Designing a minibinder against a viral metagenome thiol oxidase

The surface covered by the binder was a patch of two target helices and the loops beside them, with exposed hydrophobic side chains bordered by asparagines and basic residues. The target was a thiol oxidase from a viral metagenome, possibly a single domain of it. All structures and outcomes here were computed, and none was measured.

Target sequence: MSPSNWGPPIWTFFHTLAEKINEETFQSVFPILFNYIRRICTVLPCPECSQHATRFLAKVNPAGVRDKNDFRNIMCIFHNAVNRRKNKPLFDSNNLTATYGFNNVIATYNNFVASFHTKGNMNLLAETFQRQLLMSEFRKWFLTNIRFFIPKQIPSQ

Starting binder sequence: DIKELWKELREDIEDLLEEMEELAEEKGNEDFKEIVELLKENIDSDDAEKLLDVFVKILEILEDNGEPELLEMAYDIVPKLAKIEEQQ

Predicted structure:
């Protein structure tokens, strides 16, 4: 496990998704996005990390996440569950927008992809294959639906 | 139909290239020059996956530079590329 290598890019991407998801299309986009987030967490480079994340996210009913703010809060609670387990400082949810709201969502995606690819030895070959299939599927979905995420900046009138 | 999507896609890419060439000259921006180079190097490609990789980079650059009309043009192109890639 190397949370310092792949953890921060994943968290940055997840929090940025929650900040950038378009509220008007939230109901049609979020259930599919959340399912991808859950699936991504099943193939983390650390089995203990995957098990913890899977158990946490299994408690979330996507139908109960009604809007962008609920999504932001769920990601913050999830992240802090991991922080608490790792004896790291907890993040204040009031700082979510200041920390993640001005990110370039494409840049955070690219950083996530770059850090999430791990070259395994033979013991990790099956997990590497499953991760590659999932990331290819997610890439197509994410890019097809990119318009439903608010861009970094829109010039004011 | 895939042939129609490719035709629409190439027209959209040519329109983007034309706007980017004008903007790159007007502003002298190195990021816009990079987009122009990427488009010229790849505009004749029949490889949708390669083009999609190029457009992920273009999206990243455009989002950082705050040009909403150009970003909208890229948003029209990327889903067409993703759809064509599925069929290849």
């Amino acid at each position: 496990m190397s949370p310092s290598n792949w953890g921060p890019p994943i968290w940055t991407f997840f929090h940025t998704l929650a900040e950038k998801i378009n509220e008007e299309t939230f109901q049609s986009v979020f259930p599919i996005l959340f399912n991808y987030i859950r699936r991504i967490c099943t193939v983390l480079p650390c089995p203990e990390c995957s098990q913890h994340a899977t158990r946490f996210l299994a408690k979330v009913n996507p139908a109960g996440v009604r809007d962008k703010n609920d999504f932001r809060n769920i990601m913050c609670i999830f992240h802090n569950a991991v922080n608490r387990r790792k004896n790291k400082p907890l993040f204040d949810s009031n700082n979510l927008t200041a920390t993640y709201g001005f990110n370039n969502v494409i840049a955070t995606y690219n950083n996530f992809v770059a850090s999430f690819h791990t070259k395994g030895n033979m013991n990790l070959l099956a997990e590497t294959f499953q991760r590659q299939l999932l990331m290819s599927e997610f890439r197509k979905w994410f890019l097809t639906n990119i318009r439903f995420f608010i861009p970094k900046q829109i010039p004011s009138q | 139909d895939i042939k129609e999507l490719w035709k629409e896609l190439r027209e959209d890419i040519e329109d983007l290239l034309e706007e980017m060439e004008e903007l790159a000259e007007e502003k002298g921006n190195e990021d816009f020059k990079e987009i122009v180079e990427l488009l010229k190097e790849n505009i004749d490609s029949d490889d949708a996956e390669k083009l999609l990789d190029v457009f992920v980079k273009i999206l990243e650059i455009l989002e950082d530079n705050g040009e909403p009309e150009l970003l909208e043009m890229a948003y029209d192109i990327v889903p067409k590329l993703a759809k064509i890639e599925e069929q290849q």

The 88-residue binder lay on this patch with its third and fourth helices. Its hydrophobic residues met the target's I106, L143, I146 and P151, and its acidic residues paired with the target's R139, R147 and K152. Below, every edit is to the binder, and every residue numbered above 100 is the target's. Each trial was compared with the working design, the best one up to that point.

Trial 1 made L59Q/D64V in helix 3. L59 had rested on I106, while D64 had a hydrogen bond to N104 and a salt bridge to K152. The pair was predicted to be strongly deleterious, and the binder could not be placed reliably. A polar group facing I106 and a nonpolar one facing N104 and K152 may both have been mismatched.

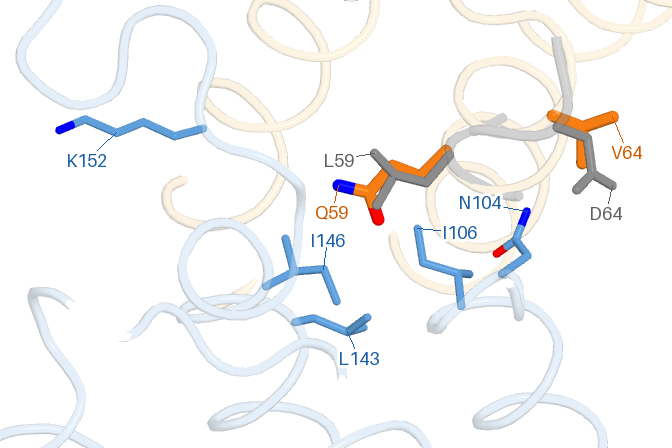
D64V and L59Q near target N104, I106 and K152, with old side chains in gray, new ones in orange and target residues in blue. Each close-up shows one of several predicted models, with close polar atoms joined by dashes; the text goes by what most predictions agree on, which may be fewer bonds.

Trial 2 combined K57A/D64N/Y75F. K57 had no lasting target contact, D64 engaged N104 and K152, and Y75 in helix 4 lay against I146 and R147. This variant was far inferior by the score. F75 kept the tyrosine's partners and added I150, but N64 only grazed N104, and the binder's E63 moved from P151 and K152 to I150. A looser hold on the target's loops was a plausible cause.

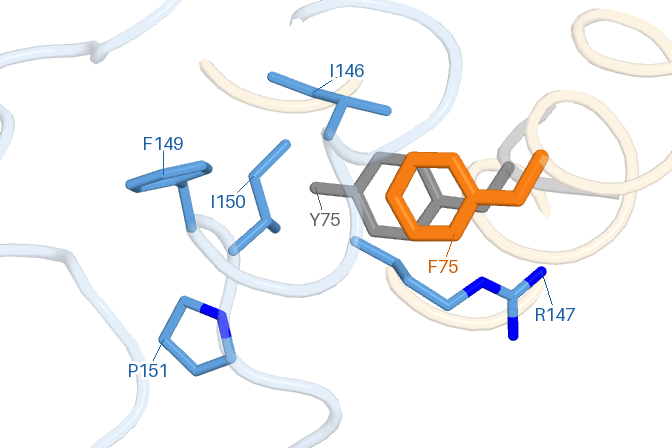
Y75F beside target I146, R147 and I150.

Trial 3 changed helix 4 with L71F/E72R/E86M. L71 had touched P151, E72 had paired with R147, and E86 had just reached K140. The predicted effect was severely deleterious, with no dependable binding arrangement. An arginine facing R147 could have turned attraction into repulsion, although the other edits may have contributed.

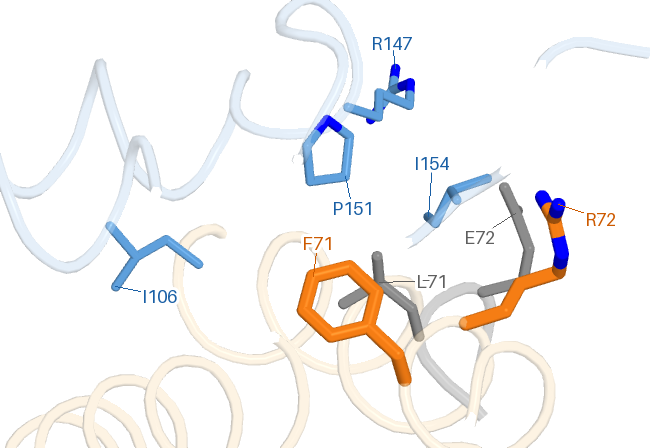
L71F and E72R near target R147 and P151.

Trial 4 introduced E63V/E72Y. E63 had lain against N104, P151 and K152, hydrogen-bonding to the K152 backbone, and E72 had its salt bridge to R147. By the score, the result was inferior. V63 touched N104 and I150 but could offer no side-chain hydrogen bond, and Y72 merely brushed Q153. The D64–K152 and D76–R147 salt bridges also disappeared, so new packing apparently failed to make up for lost polar contacts.

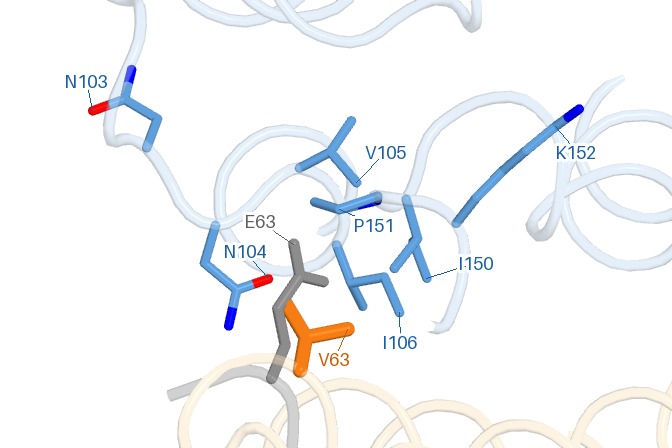
E63V among target N104, I150, P151 and K152.

In trial 5 the edits were D53Q/V56N/Y75D. D53 had paired with R139, V56 had sat on L143, and Y75 had covered I146 and R147. Together they were predicted to be highly deleterious. The binder shifted, with N56 hydrogen-bonding to N110, D75 pairing with R147 and Q53 hardly reaching R139. Its L52 left L143 and its L59 left I106, suggesting that the new polar contacts came at the expense of hydrophobic packing.

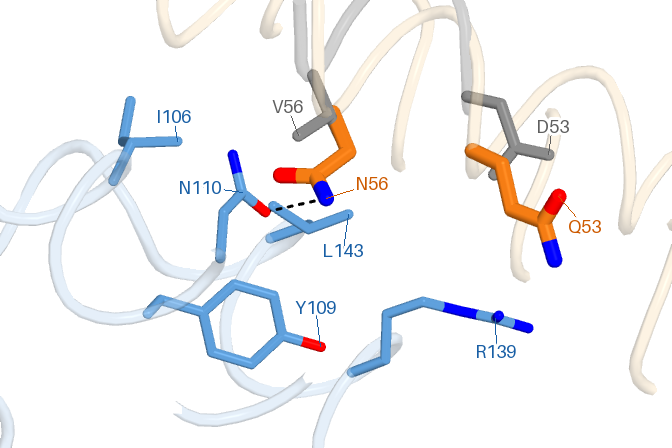
V56N and D53Q near target N110, R139 and L143.

Trial 6 tested L59M/D64N/V78M, replacing the residues that met I106, N104 and K152, and L143, respectively. It was much inferior by the score and gave no trustworthy complex. Flexible methionines may have fitted less well than branched side chains. D64N had also been in trial 2, which cast suspicion on losing that charge without isolating it.

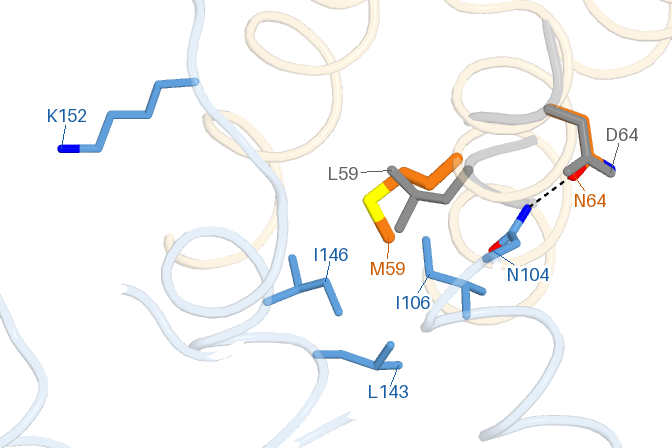
D64N and L59M near target N104, I106 and K152.

Trial 7 made D53Q/E60D/D64E. D53 had paired with R139, and D64 had engaged N104 and K152. E60 had packed against I106 and A107, with hydrogen bonds to N110 and, through backbone, to N104. Though chemically modest, the set was predicted to be strongly deleterious, and the binder's position became uncertain. Neutralizing position 53 or shortening position 60 might have been responsible.

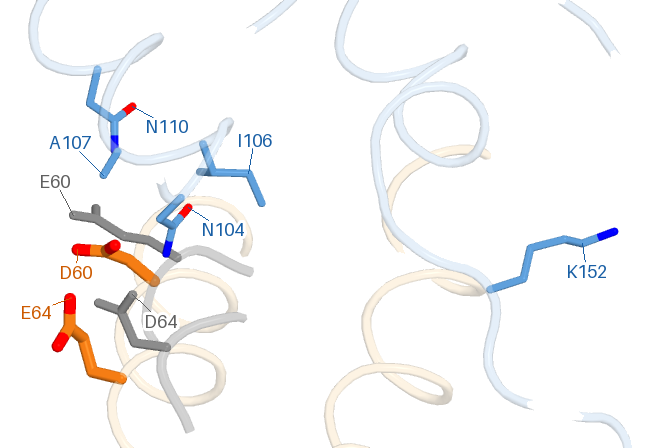
E60D and D64E near target N104, I106, N110 and K152.

Trial 8 brought E49D/A82V to opposite helices, where E49 had only skimmed R139 and A82 had only skimmed T144. The pair was predicted to be beneficial and became the working design. D49 formed a salt bridge with R139, and V82 leaned on K140. The binder's P79 also met T144, and Y75 gained a backbone hydrogen bond with R147. The shorter acid and larger hydrophobic group seemed to make use of two marginal positions, though their shares could not be separated.

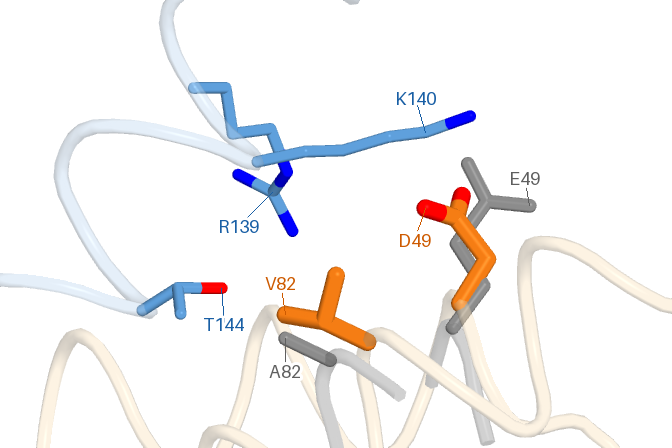
A82V and E49D near target R139, K140 and T144.

Trial 9 applied E63R/Y75V. E63 now hydrogen-bonded to the backbone of both V105 and K152, and Y75 still lay on I146 and R147. The score placed this variant as inferior. R63 lost those hydrogen bonds and brought its positive charge near the target's K20, while the smaller V75 no longer reached I146. Both repulsion and thinner packing probably counted against it.

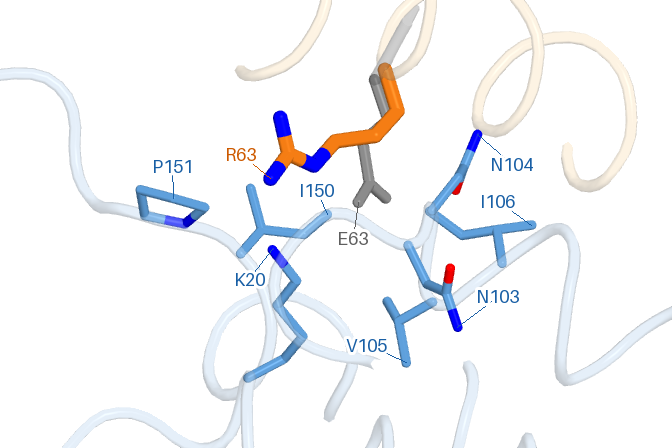
E63R near target K20, N104, I106 and P151.

Trial 10 paired V56I/P68D. V56 had rested on L143, and P68 in helix 4 had no persistent target contact in the working design. The prediction was strongly deleterious. I56 still met L143 and D68 touched Q153, but the binder's L52 lost L143, and E63 lost P151 and its hydrogen bond to V105. The larger residue at 56 may have displaced its neighbor, though these changes hardly explained so large a drop.

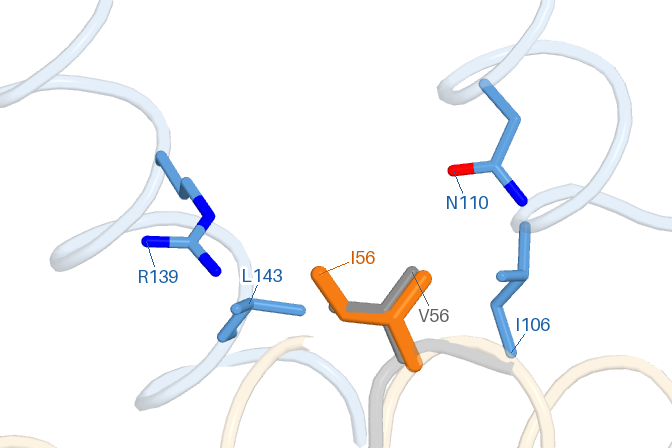
V56I near target I106, N110, R139 and L143.

Trial 11 used V56Q/E85Y, altering the valine on L143 and a glutamate that had a salt bridge to K140. This design was inferior by the score. Q56 stayed on L143 and added hydrogen bonds to N110 and R139, while Y85 simply lay against K140. The binder's E63 moved from P151 and K152 toward V105, I106 and I150. The added bonds perhaps did not repay a lost charge pair and a polar group beside L143.

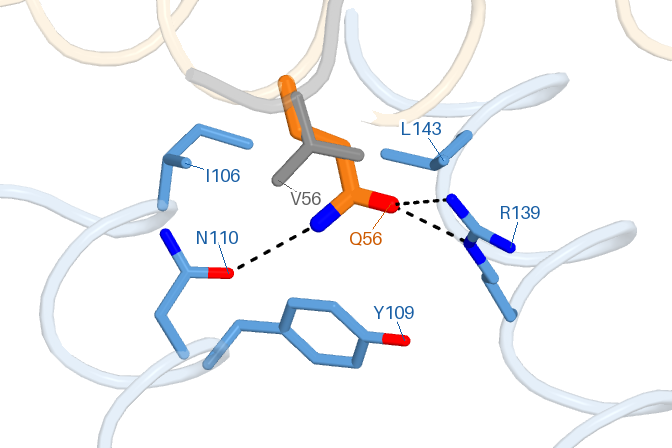
V56Q near target N110, R139 and L143.

Trial 12 made E60P/E63K. E60 had contacted N104, I106, A107 and N110, and E63 had hydrogen-bonded to the backbone of V105 and K152. The edits were predicted to be severely deleterious, leaving no credible placement. Proline could have distorted helix 3, and lysine could not accept the hydrogen bonds that glutamate had.

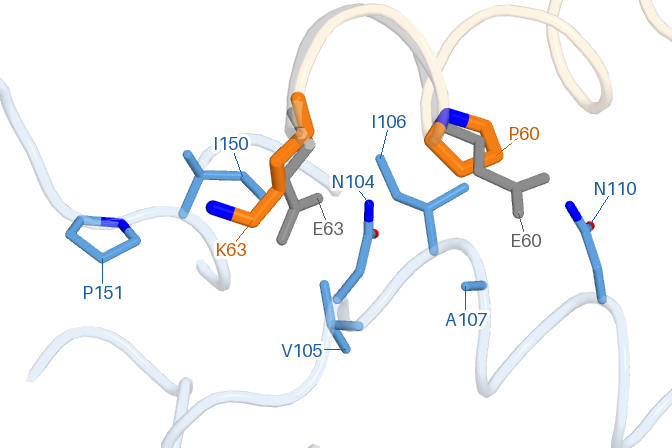
E63K and E60P near target N104, V105, I106 and N110.

Trial 13 combined E63D/D64E/D76P. E63 had held the V105 and K152 backbone, D64 had engaged N104 and K152, and D76 had paired with R147. The net effect was predicted to be neutral, and the edits were not kept. D63 retained the bond to K152, and E64 kept both its partners. P76 lost steady target contact, and the E72–R147 and L59–I106 contacts vanished too. The acids at 63 and 64 seemed to tolerate a change in length, but the contacts did not explain why the losses cost so little.

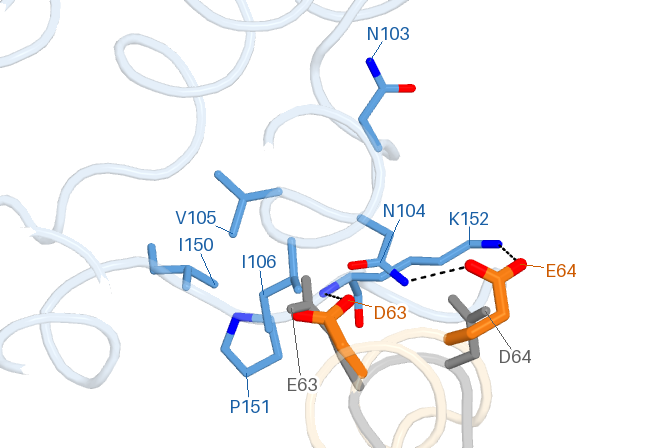
E63D and D64E near target N104, P151 and K152.

Trial 14 introduced E60K/P68D/V78I. E60 had packed on I106 and A107 with hydrogen bonds to N104 and N110, P68 had no steady partner, and V78 had touched L143. The variant was superior by the score and became the working design. K60 kept the packing and the backbone bond to N104, giving up N110, and I78 stayed on L143. D68 lay against K152 and Q153 and hydrogen-bonded to the backbone of Q153 and I154. The binder's L59 reached I146, while E63 left P151 and K152 and formed a salt bridge with the target's K20. These new anchors plausibly helped, but P68D had also been in trial 10 without those hydrogen bonds, so its value may have depended on the accompanying edits.

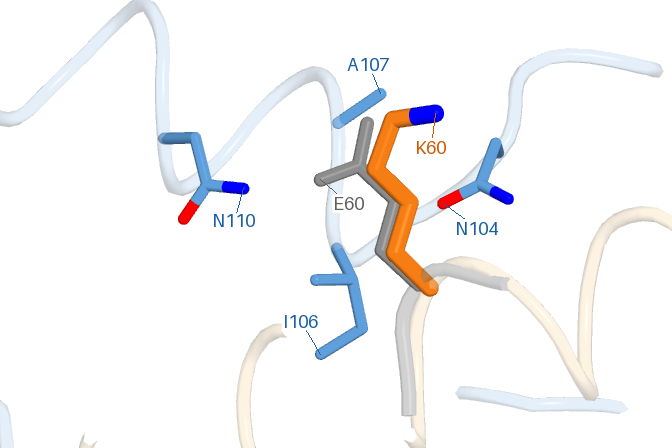
E60K near target N104, I106, A107 and N110.

Trial 15 made L52R/V56Y/E63I. L52 had packed on R139 and L143, V56 on L143, and E63 had paired with the target's K20 and bonded to the backbone of V105 and I106. The outcome was far inferior by the score. The binder sat differently, with R52 lacking steady contact, Y56 against R147 and I150, and I63 over at R139 and L143. Charge and bulk near L143, together with loss of the acid at 63, probably undid the earlier fit.

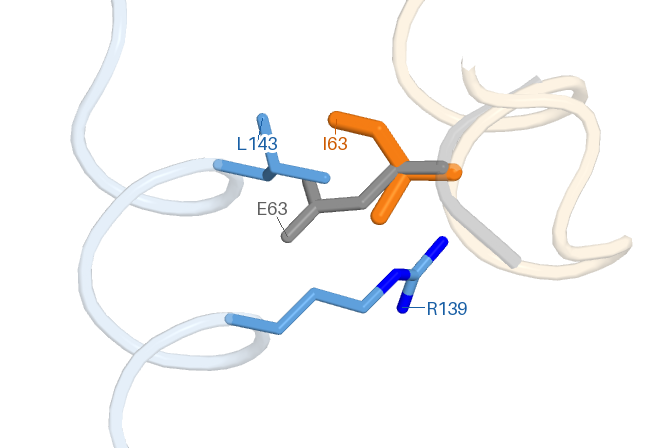
E63I near target R139 and L143, with the old binder laid onto the new pose.

The best design came from trial 14 and carried E49D/E60K/P68D/V78I/A82V. It was far superior to the start by the score, and its interface was predicted with confidence.

Final binder sequence: DIKELWKELREDIEDLLEEMEELAEEKGNEDFKEIVELLKENIDSDDADKLLDVFVKILKILEDNGEDELLEMAYDIIPKLVKIEEQQ

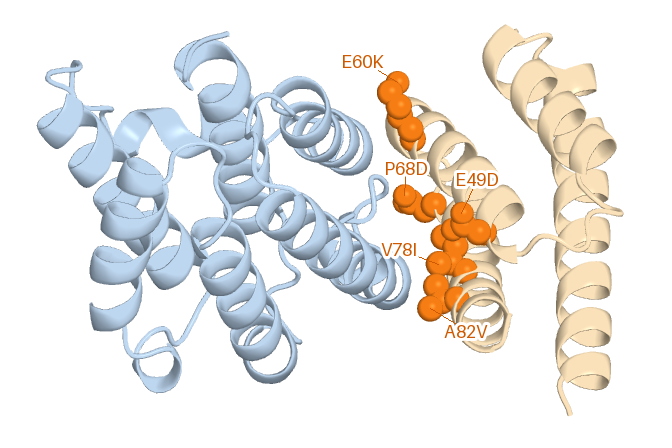
The whole final complex, with the target in pale blue, the binder in pale orange and side chains that differ from the start as orange spheres.

The predictions favored a hydrophobic center bordered by acids, although every trial mixed edits and so left single positions uncertain. In the center, binder L52, V56 and I78 covered the target's L143, L59 met I106 and I146, L71 met I150, and Y75 lay across I146 and R147. Around it, they favored acids at 49 and 53 for R139, at 72 and less clearly 76 for R147, and at 85 for K140, with valine at 82 alongside. The target's loops were best served by acids at 63 and 64 and, in the final combination, at 68, with E63 also reaching the target's K20. Position 60 accepted a long side chain of either charge over I106 and A107.

The predictions argued against combinations that put polar or larger residues at 56, replaced L59 or Y75, shortened position 60 or made it proline, or removed the acid at 53, 63, 64 or 72. Extra hydrogen bonds did not rescue variants that disturbed the packing around the target's L143.